Designing a minibinder against a YciI family protein

Target, a YciI family protein from Corynebacterium massiliense (possibly one domain of it): MTYFVVSYSYRADNPRLDALLSQHDAYVRELASAGHIVAAGPLTDSAGGTLIIVKLPADTSAADTPAGVLELLADDPLIKAGVVTQRCVRRWEPAQL
Starting minibinder, 80 residues: SREELEAYIDAFEERLLELAERGEPNPFNDVEAWRGLAELLPDEIPINIPEDLSEEAVREAVREQREELLRIYDEQEAAR

Predicted starting complex, target first:
Amino acid sequence: MTYFVVSYSYRADNPRLDALLSQHDAYVRELASAGHIVAAGPLTDSAGGTLIIVKLPADTSAADTPAGVLELLADDPLIKAGVVTQRCVRRWEPAQL
Amino acid sequence: SREELEAYIDAFEERLLELAERGEPNPFNDVEAWRGLAELLPDEIPINIPEDLSEEAVREAVREQREELLRIYDEQEAAR
Repeated sequence: MTYFVVSYSYRADNPRLDALLSQHDAYVRELASAGHIVAAGPLTDSAGGTLIIVKLPADTSAADTPAGVLELLADDPLIKAGVVTQRCVRRWEPAQL
Repeated sequence: SREELEAYIDAFEERLLELAERGEPNPFNDVEAWRGLAELLPDEIPINIPEDLSEEAVREAVREQREELLRIYDEQEAAR
């Protein structure tokens, strides 16, 4: 498995943000039931945003790059609605605890 | 190579302008626009999305994006 940490930032003044976050939660839950999401949730500090931990099978080269994560999340209601101002995809090596 | 990355950034800008001209609402989130860049930057992709999609705003956003991507690439190469 290859893991990525994904972060989103939002336009702070969008009146639809609460509804879009609810739609995002449903989207993420569907991906989690398919085995692609380890964890996801809001960042609760003053900067805000959301964090998504993605896992992809390591057996395909397309799944081993940030492009595979962008493809997995392309239909995210937050992305489609245009409220995301910044997205960062970073490769992550989980420690075994 | 660094030259290859710069060529992909130029193609990236062209793609985004094309998508914006067609009225695409989220050109900076188009997977195909990022695919080549992602192959050269396998560990980290920052995506900064401008508020408006005029040609002027897209070109300015890509200029800023270029600086970030080149910095990440140079750091990646220095770590090898």

The binder meets a surface on the target made of one strand, T85 to R91, flanked by helical residues such as P66, A67, L70, E71 and I79, with R11 at one edge. The binder's own strand, residues 44 to 49, lies along the target's strand. Its D43, I45, I47 and I49 form backbone hydrogen bonds with the target's R91, V89, R87 and T85. Binder helix 2 brings V31, W34 and A38 to the target's helical residues, while binder loops supply N26, N29, P50 and E51. The target side is rich in positive charge: R11, R87, R90 and R91 all touch the starting design.

The structures and the rankings below are both computed; nobody has measured whether any of these designs binds. Each design is compared with the incumbent, the best design so far.

1. How should the P46I design be ranked against the incumbent in binding the target? P46 sits in the binder's strand, between I45 and I47, and only grazes the target's R87 and C88. The swap puts a branched, greasy side chain in place of the proline ring.
Prediction: above the incumbent. I46 now packs against the target's Q86. A likely reason is that the larger hydrophobic side chain covers more of the target's strand. P46I is carried forward.

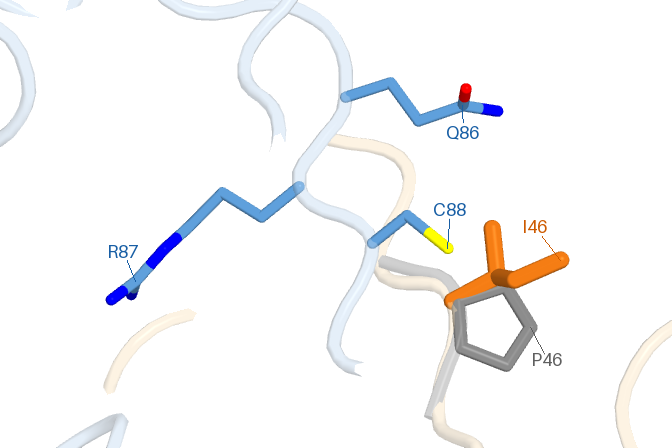
Close-up of P46I, with the old side chain in gray, the new one in orange and the target's Q86, R87 and C88 in blue. Each close-up shows one of several predicted models, with close polar atoms joined by dashes; some don't hold up in repeat predictions, and the text doesn't count them.

2. Is the F28W design predicted to be the better binder here? F28 is in the binder loop before helix 2 and has no lasting contact with the target. The swap trades one aromatic ring for a larger one.
Prediction: no, worse. W28 only brushes the target's R87, and the backbone hydrogen bond from the binder's P50 to the target's R11 disappears. The extra size seems to buy little contact. The incumbent stays.

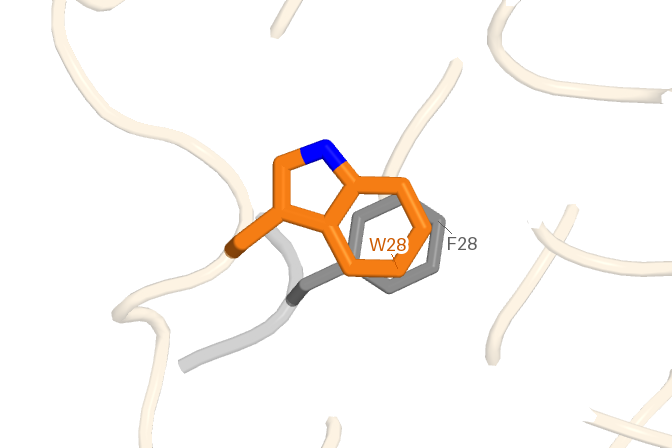
Close-up of F28W, where no target residue is close enough to be drawn.

3. Tell me if N29I compromises binding. N29 is in the same binder loop, where it packs on the target's I79 and hydrogen-bonds to R87. The swap replaces a polar side chain with a hydrophobic one of similar size.
Prediction: yes, binding is badly compromised. I29 packs on I79 and K80, and the binder's I46 picks up C88, but the bond to R87 is gone, as is P50's backbone bond to R11. The likely cost is polarity: isoleucine's side chain cannot hydrogen-bond. N29 is kept.

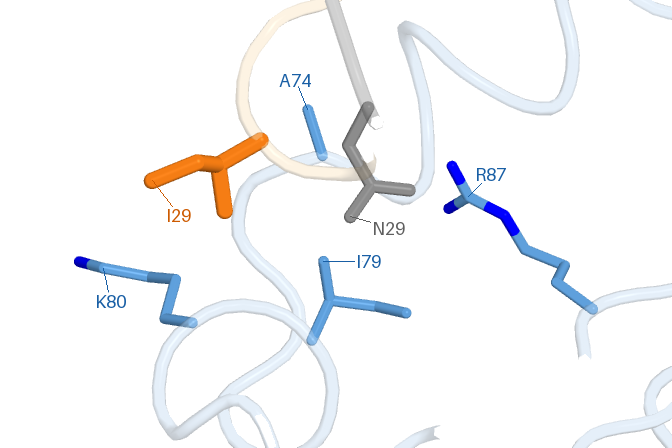
Close-up of N29I, with the target's A74, I79, K80 and R87.

4. Does I45K help or hurt? I45, in the binder's strand, packs on the target's P66 and shares a backbone hydrogen bond with V89. The swap puts a long, positively charged chain at that spot.
Prediction: it hurts, by a large margin. The model no longer settles on a reliable placement for the binder, so there are no new contacts to read. A charged side chain is probably a poor match for the hydrophobic P66. The incumbent is unchanged.

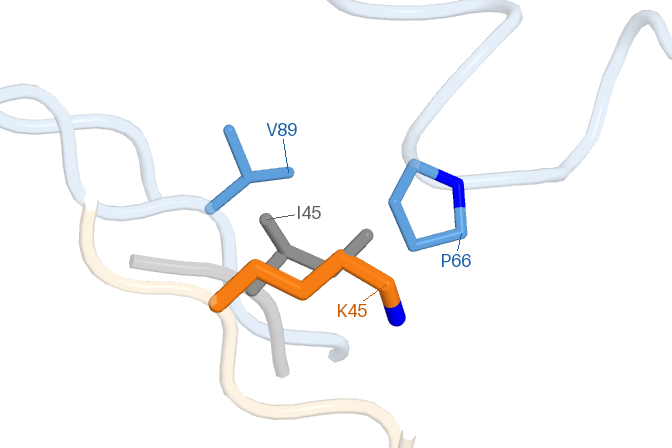
Close-up of I45K, with the target's P66 and V89.

5. How should a design with F28W, E44R and I47V together be ranked against the incumbent? F28 has no steady contact. E44, at the start of the binder's strand, packs on the target's R90. I47, further along, packs on L70 and R87 and shares a backbone hydrogen bond with R87.
Prediction: below the incumbent. W28 grazes R87, R44 still packs on R90 but now sets positive charge against positive charge, and V47 keeps L70 and the backbone bond while losing its packing on R87. F28W alone also ranks worse on this incumbent, but the three shares cannot be separated here. None of the swaps is kept.

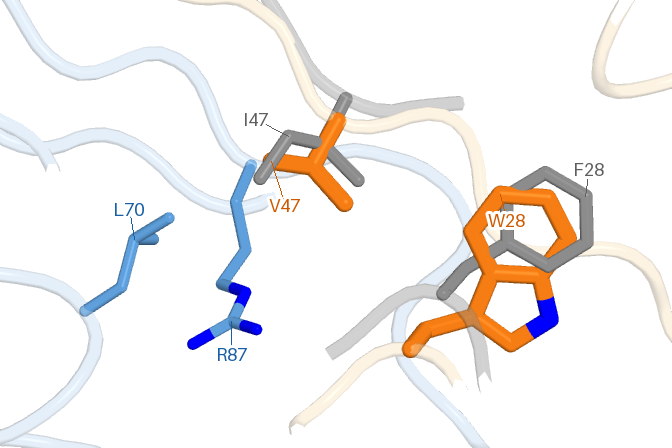
Close-up of I47V and F28W, with the target's L70 and R87.

6. Is the P50S design predicted to be the better binder? P50 follows the binder's strand, and its backbone hydrogen-bonds to the target's R11. The swap brings in a small, polar side chain.
Prediction: no, far worse. S50 has no lasting contact with the target, and the neighboring E51 stops packing on R11. Weaker contact around R11 fits the direction of the result, though these losses alone may not explain its size. P50 remains.

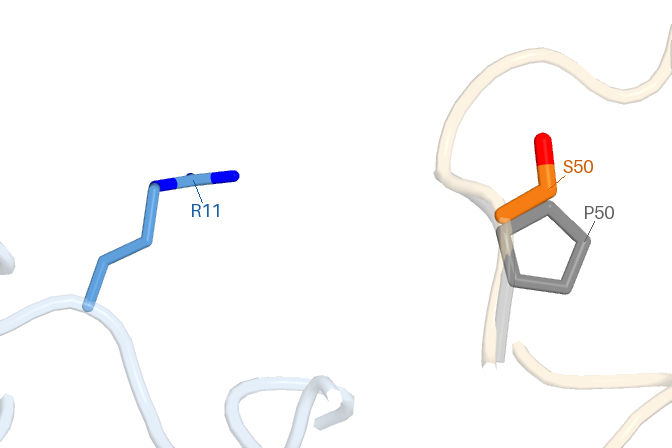
Close-up of P50S, with the target's R11.

7. Tell me if I45N compromises binding. This is the binder strand position that packs on the target's P66 and pairs with V89, now given a polar, uncharged side chain.
Prediction: yes, severely. As with lysine at this position, the modelled complex has no dependable arrangement. The two substitutes differ in charge but both are polar, so the likely need is for a hydrophobic side chain. I45 stays in place.

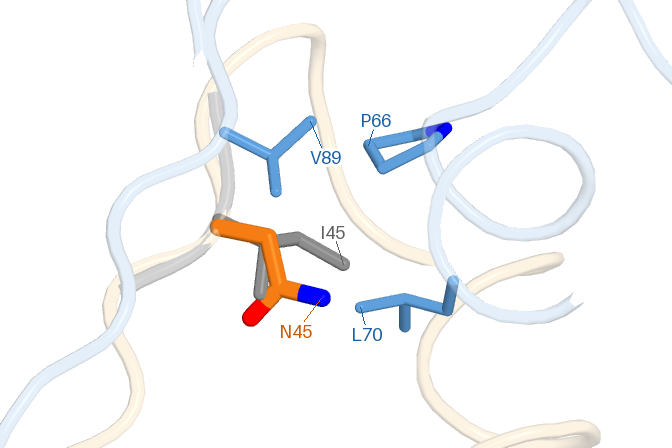
Close-up of I45N, with the target's P66, L70 and V89.

8. Do P42Q, P50H and E51I, made together, help or hurt? P42, ahead of the binder's strand, makes a backbone hydrogen bond to the target's R91. P50 makes one to R11, and E51 both packs on R11 and forms a salt bridge with it.
Prediction: they hurt, by a wide margin. No trustworthy pose emerges, so the fate of each contact is unknown. Isoleucine cannot replace E51's negative charge opposite R11, which may contribute, but the three swaps cannot be told apart. The incumbent holds.

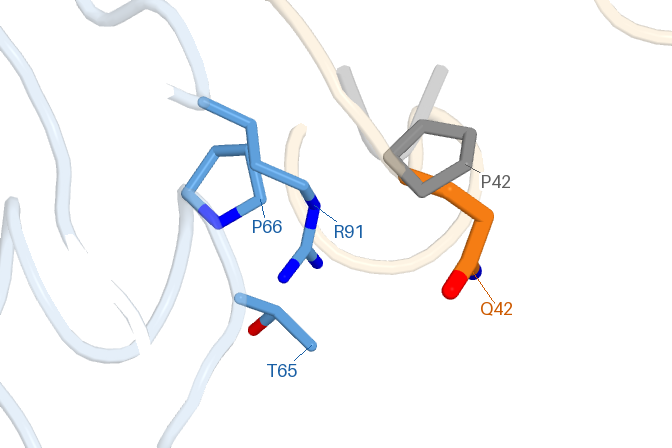
Close-up of P42Q, with the target's T65, P66 and R91.

9. How should the I49G design be ranked against the incumbent? I49, near the end of the binder's strand, packs on the target's V84 and T85, with backbone hydrogen bonds to R11 and T85. Glycine removes the side chain altogether.
Prediction: below the incumbent. G49 keeps only the backbone pairing with T85. Elsewhere, F28's backbone bonds to R87, I46 reaches C88 and N48 packs on Q86, while E51 loses its packing on R11. The missing side-chain packing is the likely cost. I49 is retained.

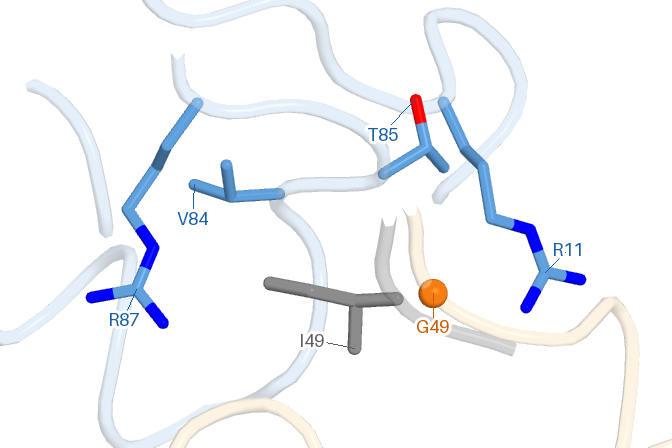
Close-up of I49G, with the target's R11, V84, T85 and R87.

10. Is a design with R35Y, I47V and I49R predicted to be the better binder? R35, on binder helix 2, barely reaches the target's A67. I47 packs on L70 and R87 and pairs with R87. I49 packs on V84 and T85, with backbone bonds to R11 and T85.
Prediction: yes, better. Y35 packs on A62, A67 and E71 and hydrogen-bonds to E71. V47 keeps all of I47's contacts. R49 packs on G82, and its side chain hydrogen-bonds to G82's backbone while the pairing with T85 persists. N29 also gains a bond to A74's backbone but no longer packs on I79, and P50 loses its bond to R11. Tyrosine's aromatic ring and polar group suit the mixed surface it meets, but the gain belongs to the set. All three swaps are carried forward.

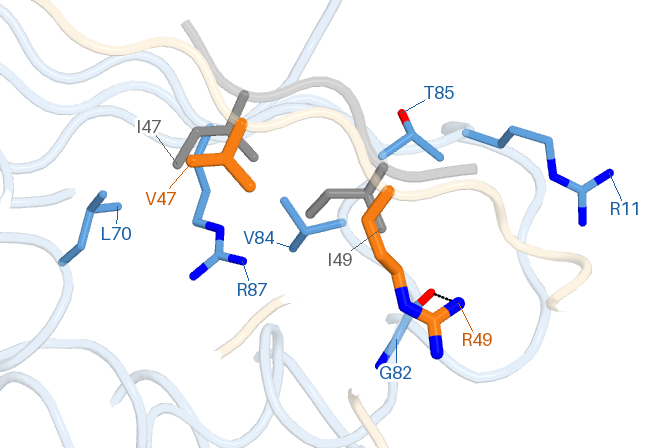
Close-up of I47V and I49R, with the target's R11, L70, G82, V84, T85 and R87.

11. Tell me if F28A, R49K and E68D together compromise binding. In the incumbent, F28's backbone bonds to the target's R87, R49 holds G82 and T85, and E68, on binder helix 3, hydrogen-bonds to Q86.
Prediction: no, binding stays about level. A28 and D68 only skim R87 and Q86. K49 packs on G82 and T85 and keeps the T85 pairing, but loses the side-chain bond to G82, and N29 loses its bond to A74. Lysine preserves the positive charge at 49, which may be part of why the set is tolerated. The swaps are not adopted.

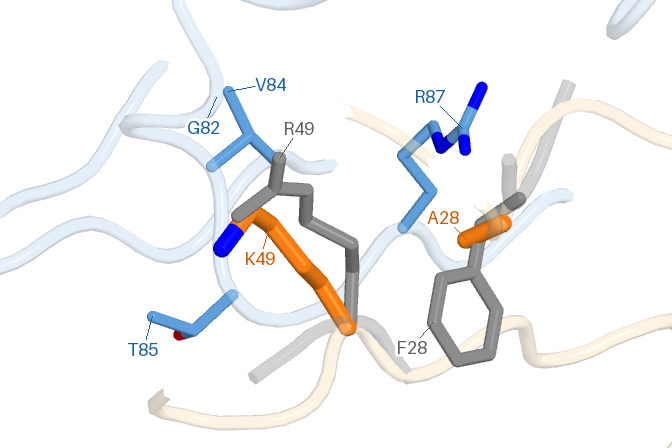
Close-up of R49K and F28A, with the target's G82, V84, T85 and R87.

12. Does E44R, on its own, help or hurt? E44 packs on the target's R90 from the start of the binder's strand, and the swap reverses its charge.
Prediction: neither; the two designs are about equal. R44 still packs on R90 despite the like charges, and E68 loses its bond to Q86. The retained packing may offset some of the repulsion. The incumbent keeps E44.

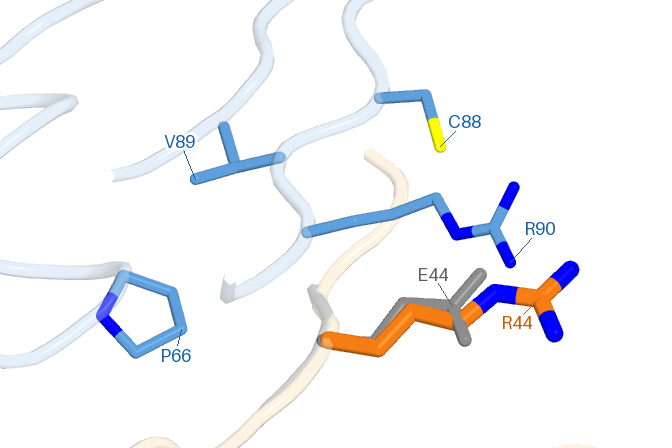
Close-up of E44R, with the target's P66, C88, V89 and R90.

13. How should F28W be ranked now that the incumbent carries Y35, V47 and R49? Here F28's backbone hydrogen-bonds to the target's R87.
Prediction: about level with the incumbent. W28 keeps that backbone bond, Y35 adds packing on A63, and N29 loses its bond to R87. The larger ring again brings no clear benefit. F28 stays.

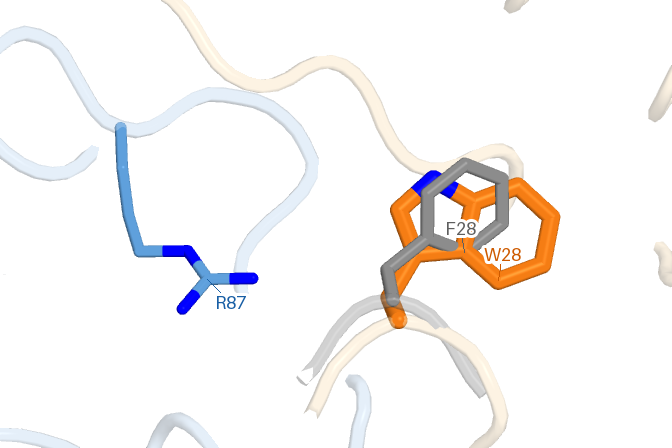
Close-up of F28W, with the target's R87.

14. Is the E39A design predicted to be the better binder? E39 is on binder helix 2 and has no steady contact with the target. The swap removes its negative charge and most of its side chain.
Prediction: yes, better. Yet A39 does not touch the target either, and no other contact changes, so the contacts do not explain the gain. E39A is carried forward.

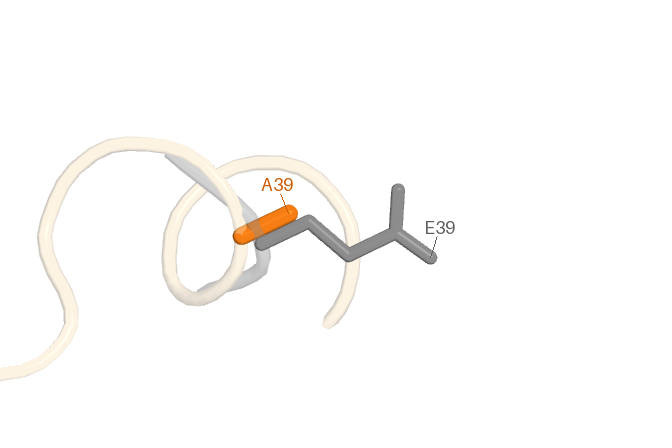
Close-up of E39A, where no target residue is close enough to be drawn.

15. Tell me if F28W, E44R and E67R together compromise binding. F28 now only grazes the target's R87, E44 packs on R90 and forms a salt bridge with it, and E67, on binder helix 3, has no steady contact.
Prediction: yes, binding is compromised. W28 still just grazes R87, R67 touches nothing lasting, and R44 packs on R90 with like charges facing each other. Losing the salt bridge is a plausible cost, but the set does not isolate it. The incumbent stands.

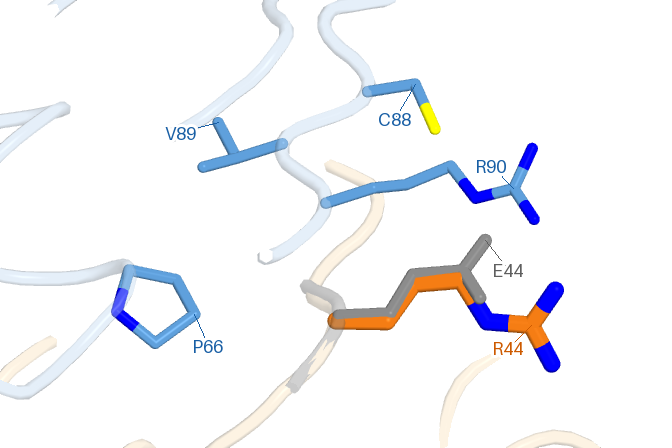
Close-up of E44R, with the target's P66, C88, V89 and R90.

16. Does E51R help or hurt? E51, in the loop after the binder's strand, forms a salt bridge with the target's R11 and hydrogen-bonds to N14. The swap turns negative charge into positive.
Prediction: it hurts. R51 hardly meets R11, and the binder's R49 now also lies near R11 while packing on T85. P50 regains its backbone bond to R11, but that does not rescue the ranking. Repulsion between positive charges is the likely reason. E51 is kept.

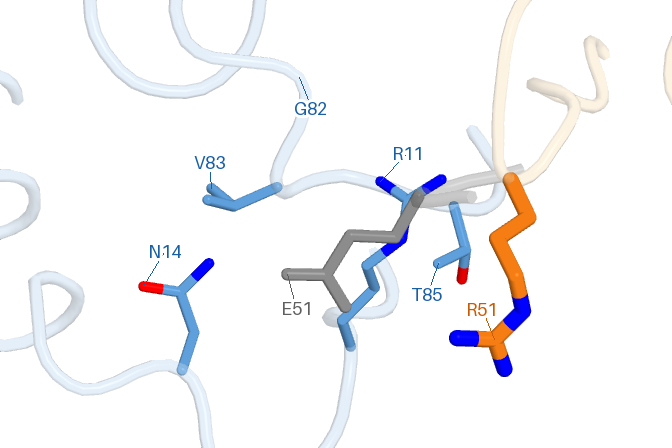
Close-up of E51R, with the target's R11, N14, G82, V83 and T85.

17. How should the R49F design be ranked against the incumbent? R49 packs on the target's G82, hydrogen-bonds to its backbone and pairs with T85. The swap replaces a long charged chain with an aromatic ring.
Prediction: below the incumbent. F49 packs on I79, V84, T85, Q86 and R87, keeps the T85 pairing and gains a backbone bond to R11. N26, N29 and A38 gain contacts too, while W34, Y35 and V47 each lose one. Phenylalanine's side chain cannot replace the hydrogen bond to G82, which may outweigh the added packing. R49 remains.

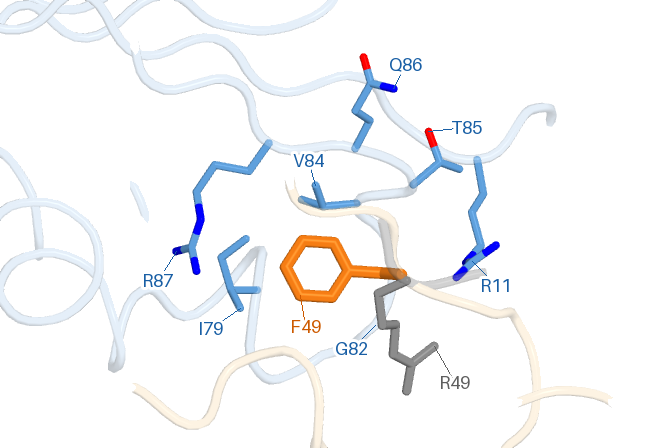
Close-up of R49F, with the target's R11, I79, G82, V84, T85, Q86 and R87.

The overall best is therefore the design from paragraph 14, which carries P46I, R35Y, I47V, I49R and E39A. It is predicted to be far better than the start, with a confidently modelled interface.
Final design: SREELEAYIDAFEERLLELAERGEPNPFNDVEAWYGLAALLPDEIIVNRPEDLSEEAVREAVREQREELLRIYDEQEAAR

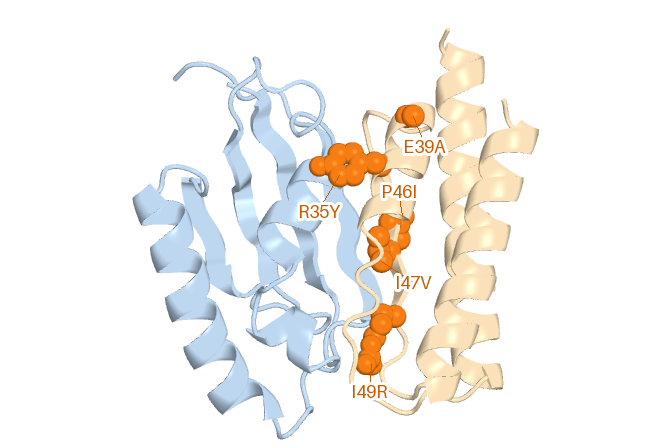
The whole final complex, with the target in pale blue, the binder in pale orange and the side chains that differ from the start as orange spheres.

What does this target want from a binder? The predictions favor a strand laid along the target's T85 to R91, with a hydrophobic residue at binder position 45 against P66. Both polar replacements there are predicted to be far worse. At 46, isoleucine is favored over proline. At 47, valine sits in the best design, but its own effect was never isolated.

At 49, the predictions favor a long, positively charged side chain that can reach G82. Arginine arrived with other swaps, so its share of that gain is uncertain, but phenylalanine in its place ranks worse. Glycine also ranks worse than the original isoleucine. Lysine looks tolerable, though it was tried only in company.

Around the strand, position 29 favors a polar asparagine near R87, and position 50 favors proline over serine. Position 51 favors negative charge facing R11; arginine there is predicted to be worse. Tyrosine at 35 makes good use of A67 and E71, again with its separate effect unknown. Position 28 gains nothing clear from a bigger ring, and the benefit of alanine at 39 remains unexplained.

The main things to avoid are polar side chains at 45, a hydrophobic one at 29 and positive charge at 51. Positive charge at 44, facing R90, offers no predicted gain: alone it is about neutral, and both sets containing it rank worse. More contact is not automatically better either, as phenylalanine at 49 shows.